# A helical minibinder against a bacterial KTSC domain

The binder covered two neighbouring surfaces of a bacterial KTSC domain-containing protein: a sheet with hydrophobic side chains bordered by charges, and a mostly looped stretch bearing prolines and a phenylalanine. It met them with two helices and their connecting loop. All structures and binding effects described here were computed, not measured.

Target sequence: MNINDYITRLESIITSSSLIASYNLNIDRKTNEIVFISGFIEFRYSSILDFKEFIEKTDKGIEKYKYAYNYRKGSNNLFRYDNAPDPRAKNLKTFPYHKHLEDGNITESKQMELTDIINEIENLFISEDND

Starting binder: MSDFKGMSEAEILKEILERYRKLLKEYKKKPSGKESPEEKRIFKMLDDLDDALEELIERFRKR

Co-folded model of the target and the binder:
Amino acid sequence: MNINDYITRLESIITSSSLIASYNLNIDRKTNEIVFISGFIEFRYSSILDFKEFIEKTDKGIEKYKYAYNYRKGSNNLFRYDNAPDPRAKNLKTFPYHKHLEDGNITESKQMELTDIINEIENLFISEDND
Amino acid sequence: MSDFKGMSEAEILKEILERYRKLLKEYKKKPSGKESPEEKRIFKMLDDLDDALEELIERFRKR
């Protein structure tokens, strides 16, 4: 998979969701093989996923070295996933990967992909509809 | 930051990424339990490099 295929895949993931009202991707190629991607996705009822991915194309494919996915509604931060070396995540088995919960606590996470994040957001919409 | 004198923004980015990757790999080799002074120093270096990466990423978002 090359960088253009990866970006096309991101757009396909986004456009497959019926809950997304609009989106913007900013692609900044720093070298032939190192790219910053920033995204801003507005969901129905005005919630927002704001994210960054720092990727490199290697012989093994696309490697995501840094990411942050921030989901919020107004001033309410619902969750954040990132892989920054947070002191509070030092002893997690998944270090440096972690999730910030709405209450500010940190828990384990796997390495996240955009599709994982959108699936979680969609599940939140399903839960709210059933309530 | 004087370590990066004469380097382009792209060269600085690649260098920071390589240093970060190596340090993260070394930090993850530590056994569970009490963190040594050397491991604390490596973590601080990771944190400093992460801050540098975030600063570069933020500059790009505003352009």

## The proline-rich stretch and the sheet

The first variant made the change D47->V in binder helix 2, where the aspartate had grazed target P85. It ranked better and became the running best. The valine touched P85 just as lightly, so the contacts did not explain the gain, though a nonpolar group may suit the proline ring better than a charge.

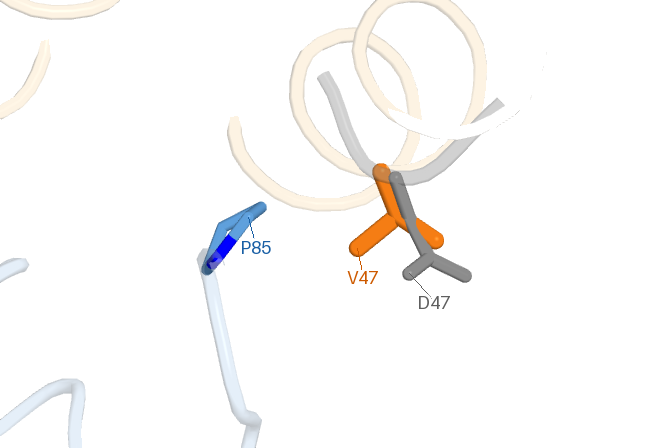
Binder D47->V beside target P85, with the old side chain gray, the new one orange and the target blue. In every panel, a dashed line is a polar contact in that particular model; the text follows the consensus of the predictions, so the two can differ.

Next came L13->Y and S32->L. Binder L13, in helix 1, had rested on target I34, F36 and F54, while loop residue S32 had brushed target N91. The pair was predicted to bind better and was kept. Y13 lay against target K30 and F54, L32 against target N91 and K93, and the binder loop gained hydrogen bonds to N91. Either larger side chain could have helped by covering more surface.

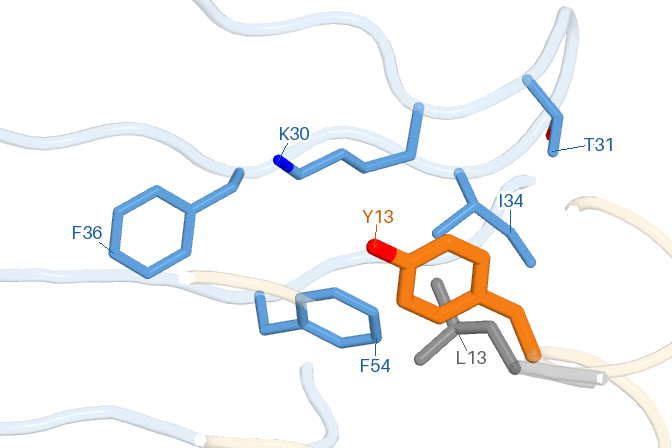
Binder L13->Y among target K30, T31, I34, F36 and F54.

In helix 2, F43->Y was paired with L46->Y. F43 had nestled among target P85, P87, K90 and F95, with L46 just reaching P85. This variant ranked far worse, had no reliable docked position and was dropped. A buried hydroxyl at 43 or added bulk at 46 may have spoiled the fit.

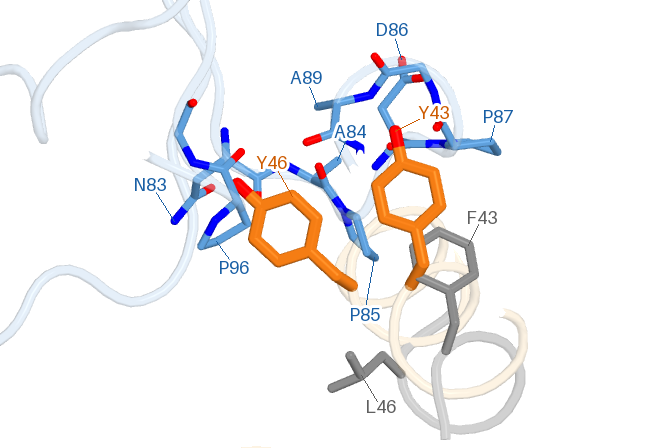
Binder F43->Y and L46->Y, overlaid on the earlier pose, near target residues including P85, P87 and K90.

Y27->F removed the hydroxyl from a helix 1 ring that leaned on target F95. The ranking hardly moved, and the running best kept its tyrosine. The phenylalanine touched target F95 and K90, while the binder loop lost its hydrogen bonds to target N91. In this background the ring alone seemed sufficient.

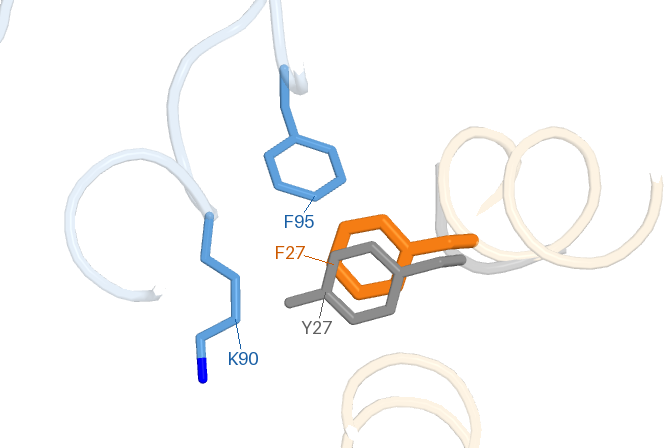
Binder Y27->F with target K90 and F95.

## The charged borders of the site

A10->K and R21->V both altered helix 1. A10 had sat against target T31, while R21 had formed salt bridges with target E56 and E63 and a hydrogen bond to target Y65. The variant ranked lower and was set aside. K10 added a salt bridge to target E33, but V21 made no lasting contact. Losing the arginine's network probably outweighed the new charge pair.

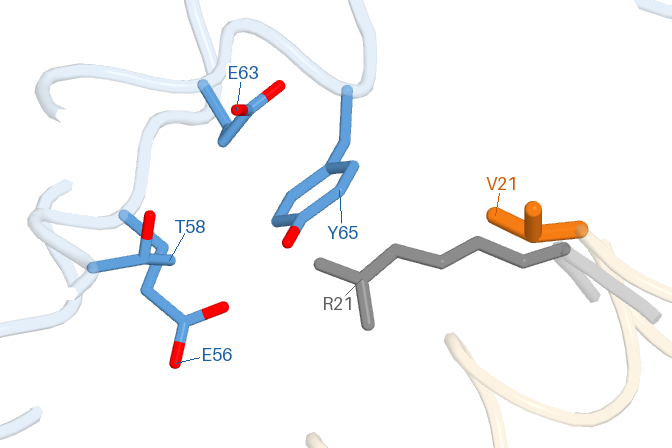
Binder R21->V facing target E56, T58, E63 and Y65.

Y20->G and F60->Y changed a ring on each helix. Y20 had skimmed target N83 and P85, and F60 had lain on target K30. Together they ranked higher, giving a new running best. G20 only grazed target Y65, and Y60 target K30. Elsewhere, binder Y13 gained a hydrogen bond to target K30, and binder L17 and L46 settled onto target I34 and P85, respectively. The helices may have reseated, but neither change was tested alone.

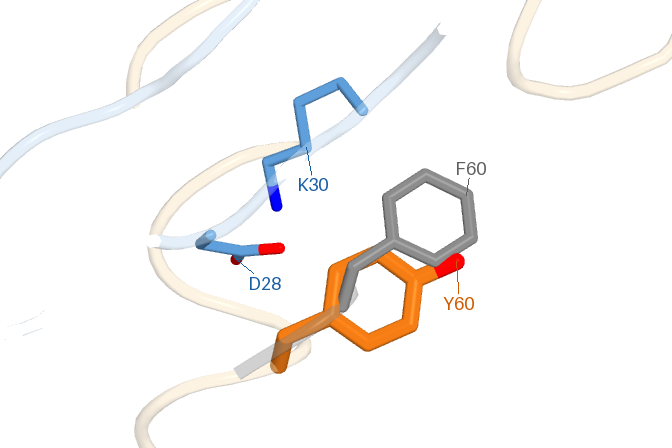
Binder F60->Y near target D28 and K30.

Another variant combined I16->Y, K28->M and D50->Q. I16 had lightly touched target Y65, K28 had hydrogen-bonded to the backbone of target F95, and D50 had paired with target K66 while contacting P85. It was predicted to bind far worse and was discarded. No dependable complex emerged; the loss of either polar contact, or crowding at 16, could have been responsible.

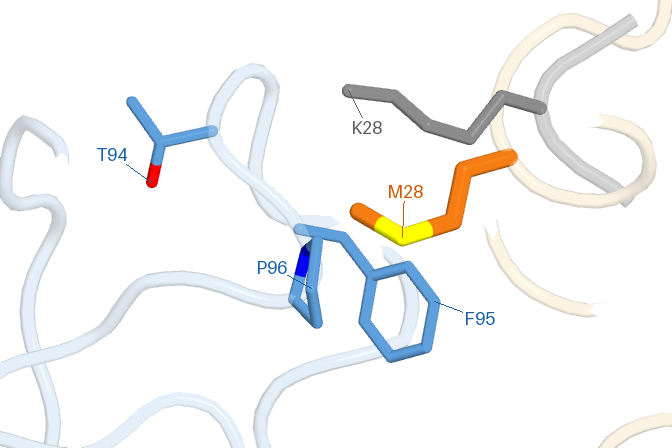
Binder K28->M, superposed on the earlier pose, beside target T94, F95 and P96.

With A10->V and L46->I, the changes fell on an alanine at the fringe of target K30 and T31 and a leucine resting on target P85. The result ranked far lower, and neither was retained. Its placement was uncertain. Both new residues branch at the beta carbon, which may have crowded the interface or strained the helices.

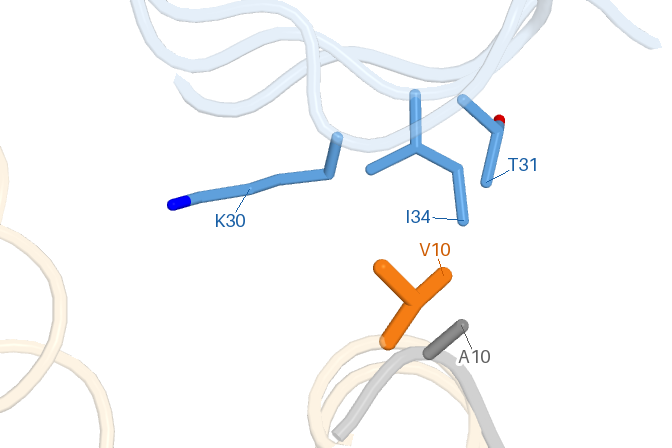
Binder A10->V beside target K30, T31 and I34.

## Around target F95, F54 and K66

Y27->F was then tried on the updated running best, where the tyrosine still lay against target F95. This time it ranked far worse, without a trustworthy binding mode, so Y27 stayed. The background differed from the earlier test only at binder positions 20 and 60. The hydroxyl's value apparently depended on that context, although the contacts did not show why.

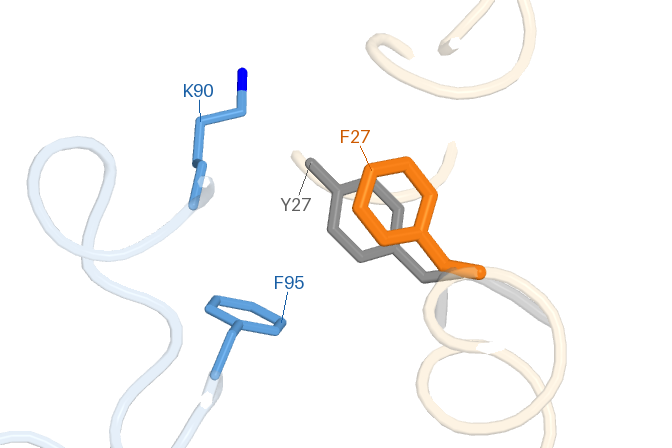
Binder Y27->F, placed on the earlier pose, with target K90 and F95.

Y13->L restored the starting residue where tyrosine had contacted target F54 and K30 and hydrogen-bonded to the latter. Predicted binding was far worse, and the reversion was rejected. The binder could not be placed reliably. This single change showed that the running best depended on Y13, plausibly because it offered both a ring and a polar tip.

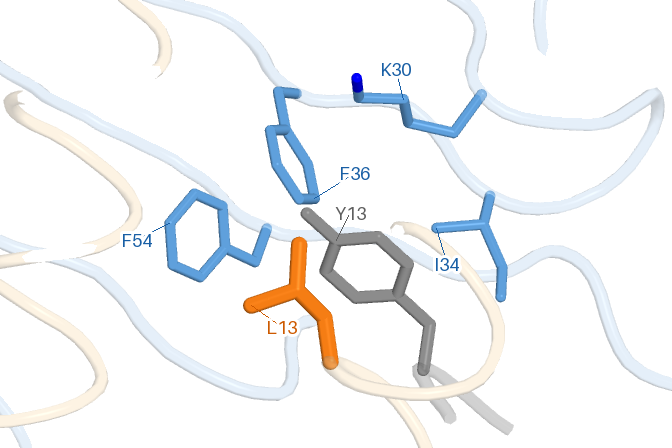
Binder Y13->L among target K30, I34, F36 and F54.

Y27->G came with E54->D. Y27 had covered target F95, and E54, in helix 2, had run alongside target K66 in a salt bridge. The pair ranked far lower, yielded no convincing complex and was left behind. Glycine removed the ring and aspartate shortened the acid's reach; both may also have weakened their helices.

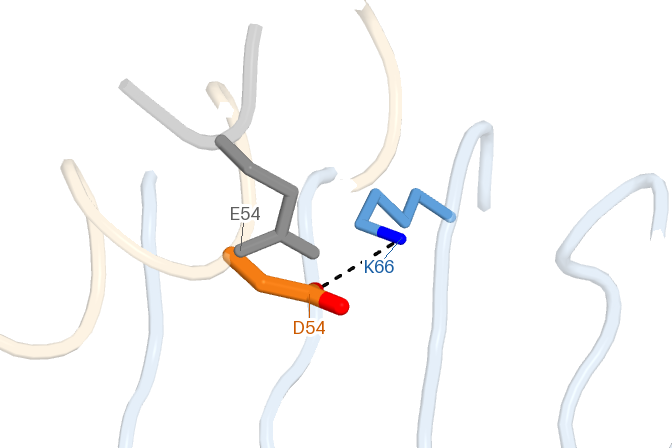
Binder E54->D next to target K66.

F43->D, D50->M and E54->W replaced the ring lodged among target P85, P87, K90 and F95, along with both acids paired with target K66. This variant ranked far worse and was not kept. No clear docking was found. Placing a charge in a largely nonpolar hollow and depriving the lysine of its partners were both plausible causes.

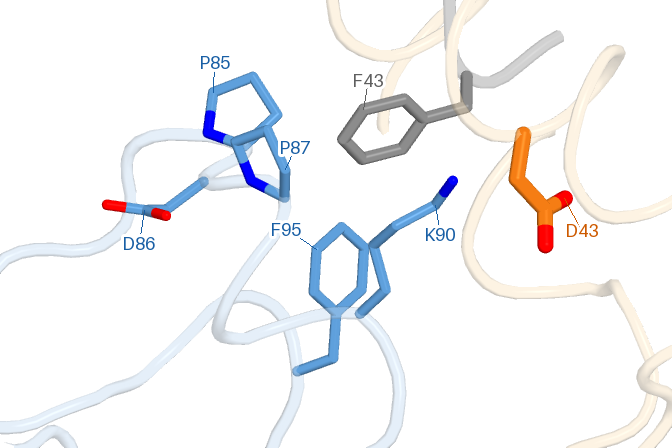
Binder F43->D, overlaid on the earlier pose, with target P85, D86, P87, K90 and F95.

Y27->F, at the contact with target F95, was next joined by I57->L, where helix 2 met target F36 and F54. The combination was predicted to bind far worse, with no settled orientation, and was dropped. Y27->F alone had done likewise in this background, so the leucine need not have contributed.

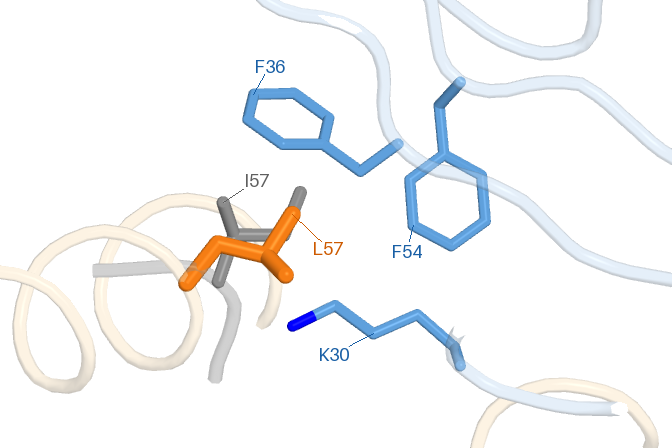
Binder I57->L, set on the earlier pose, near target K30, F36 and F54.

Y13->D put an acid in place of the ring spanning target K30 and F54. It ranked far lower, and the tyrosine remained. The modelled complex was unreliable, but aspartate was probably too short and polar to cover F54, whatever its attraction to the lysine. Like leucine, it lacked tyrosine's ring and reach.

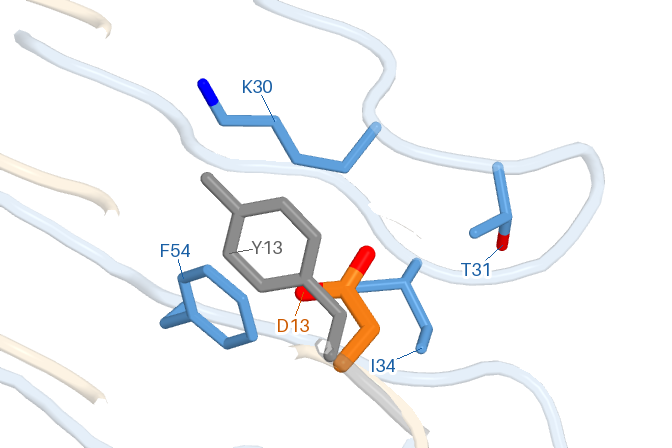
Binder Y13->D, superposed on the earlier pose, among target K30, T31, I34 and F54.

## Helix 1 over target I34

F4->L, L17->I and I57->L were introduced together. F4 had made no persistent target contact, L17 had lain across target I34, F54, E56 and Y65, and I57 had met target F36 and F54. The variant ranked better, and all three were carried forward. Their own contacts were unchanged, but binder Y13 and K14 now pressed on target I34, and K14 lost a salt bridge to target E33. Subtle repacking may explain the gain, which could not be assigned to one change.

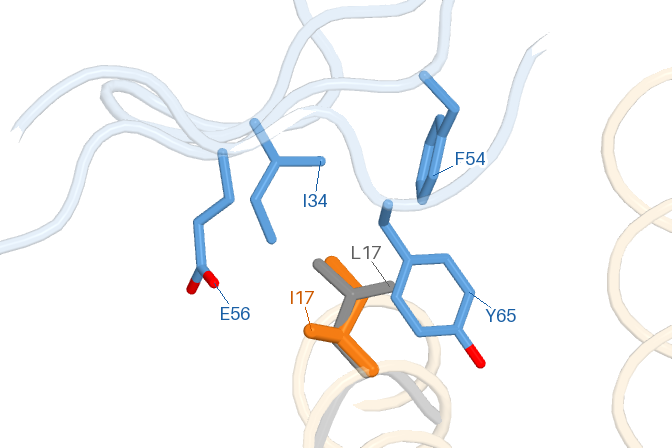
Binder L17->I against target I34, F54, E56 and Y65.

K14->R and Y27->F altered the binder's contacts with target I34 and F95, respectively. The variant ranked far worse, lacked a credible docked structure and was discarded. Given the mixed history of Y27->F, the arginine's share was unclear.

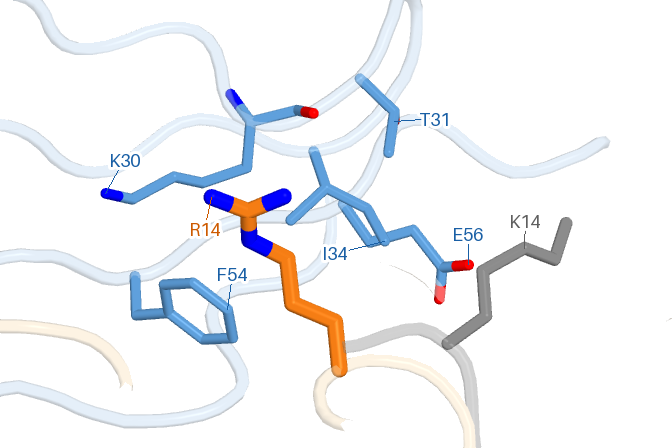
Binder K14->R, placed on the earlier pose, near target K30, T31, I34, F54 and E56.

K14->R was also combined with K28->L, replacing the lysine on target I34 and the one bonded to the backbone of target F95. Predicted to bind far worse, it left the running best unchanged and gave no reliable contacts. Leucine cannot supply that hydrogen bond, and arginine may have fitted poorly, but their effects were not separated.

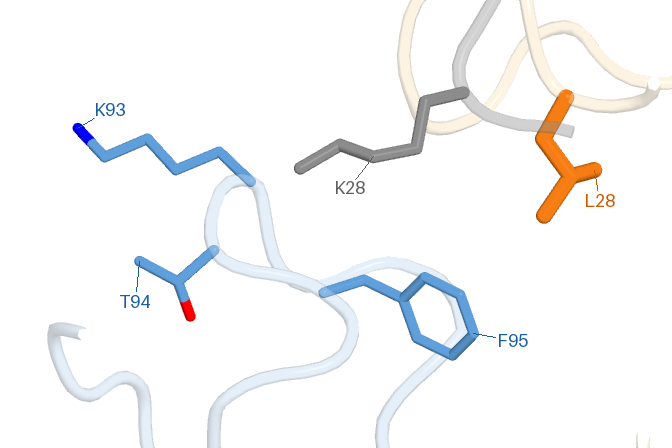
Binder K28->L, overlaid on the earlier pose, beside target K93, T94 and F95.

## The whole interface

The best design overall carried F4->L, L13->Y, L17->I, Y20->G, S32->L, D47->V, I57->L and F60->Y. It ranked far higher than the start, with a confidently predicted interface.

Final binder: MSDLKGMSEAEIYKEIIERGRKLLKEYKKKPLGKESPEEKRIFKMLVDLDDALEELLERYRKR

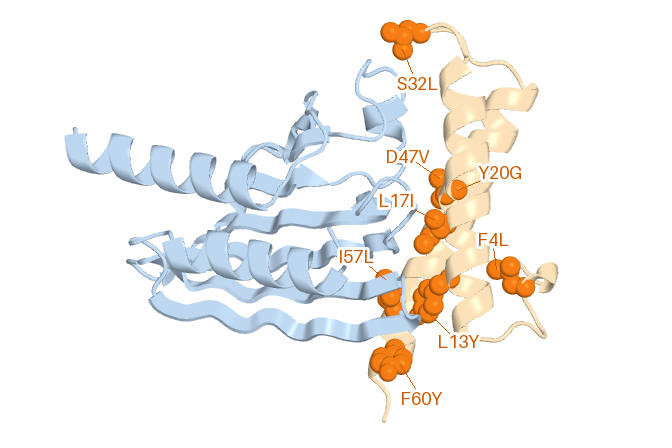
The final complex, with the target pale blue, the binder pale orange and side chains that differ from the start as orange spheres.

On the sheet, the predictions favored tyrosine at binder position 13, against target K30, I34 and F54, with aliphatic side chains at binder 17 and 57. Over the proline-rich stretch, they favored a binder with phenylalanine at 43, tyrosine at 27 and nonpolar residues at 24, 32, 46 and 47. Polar contacts framed this packing: binder R21 with target E56 and E63, binder D50 and E54 with target K66, and binder K28 with the backbone of target F95.

The clearest things to avoid in the binder were leucine or aspartate at 13 and, depending on background, phenylalanine at 27. The predictions also disfavored removing those polar contacts, adding polarity at 43, replacing leucine at 46 and putting arginine at 14, though that evidence came only from combined changes.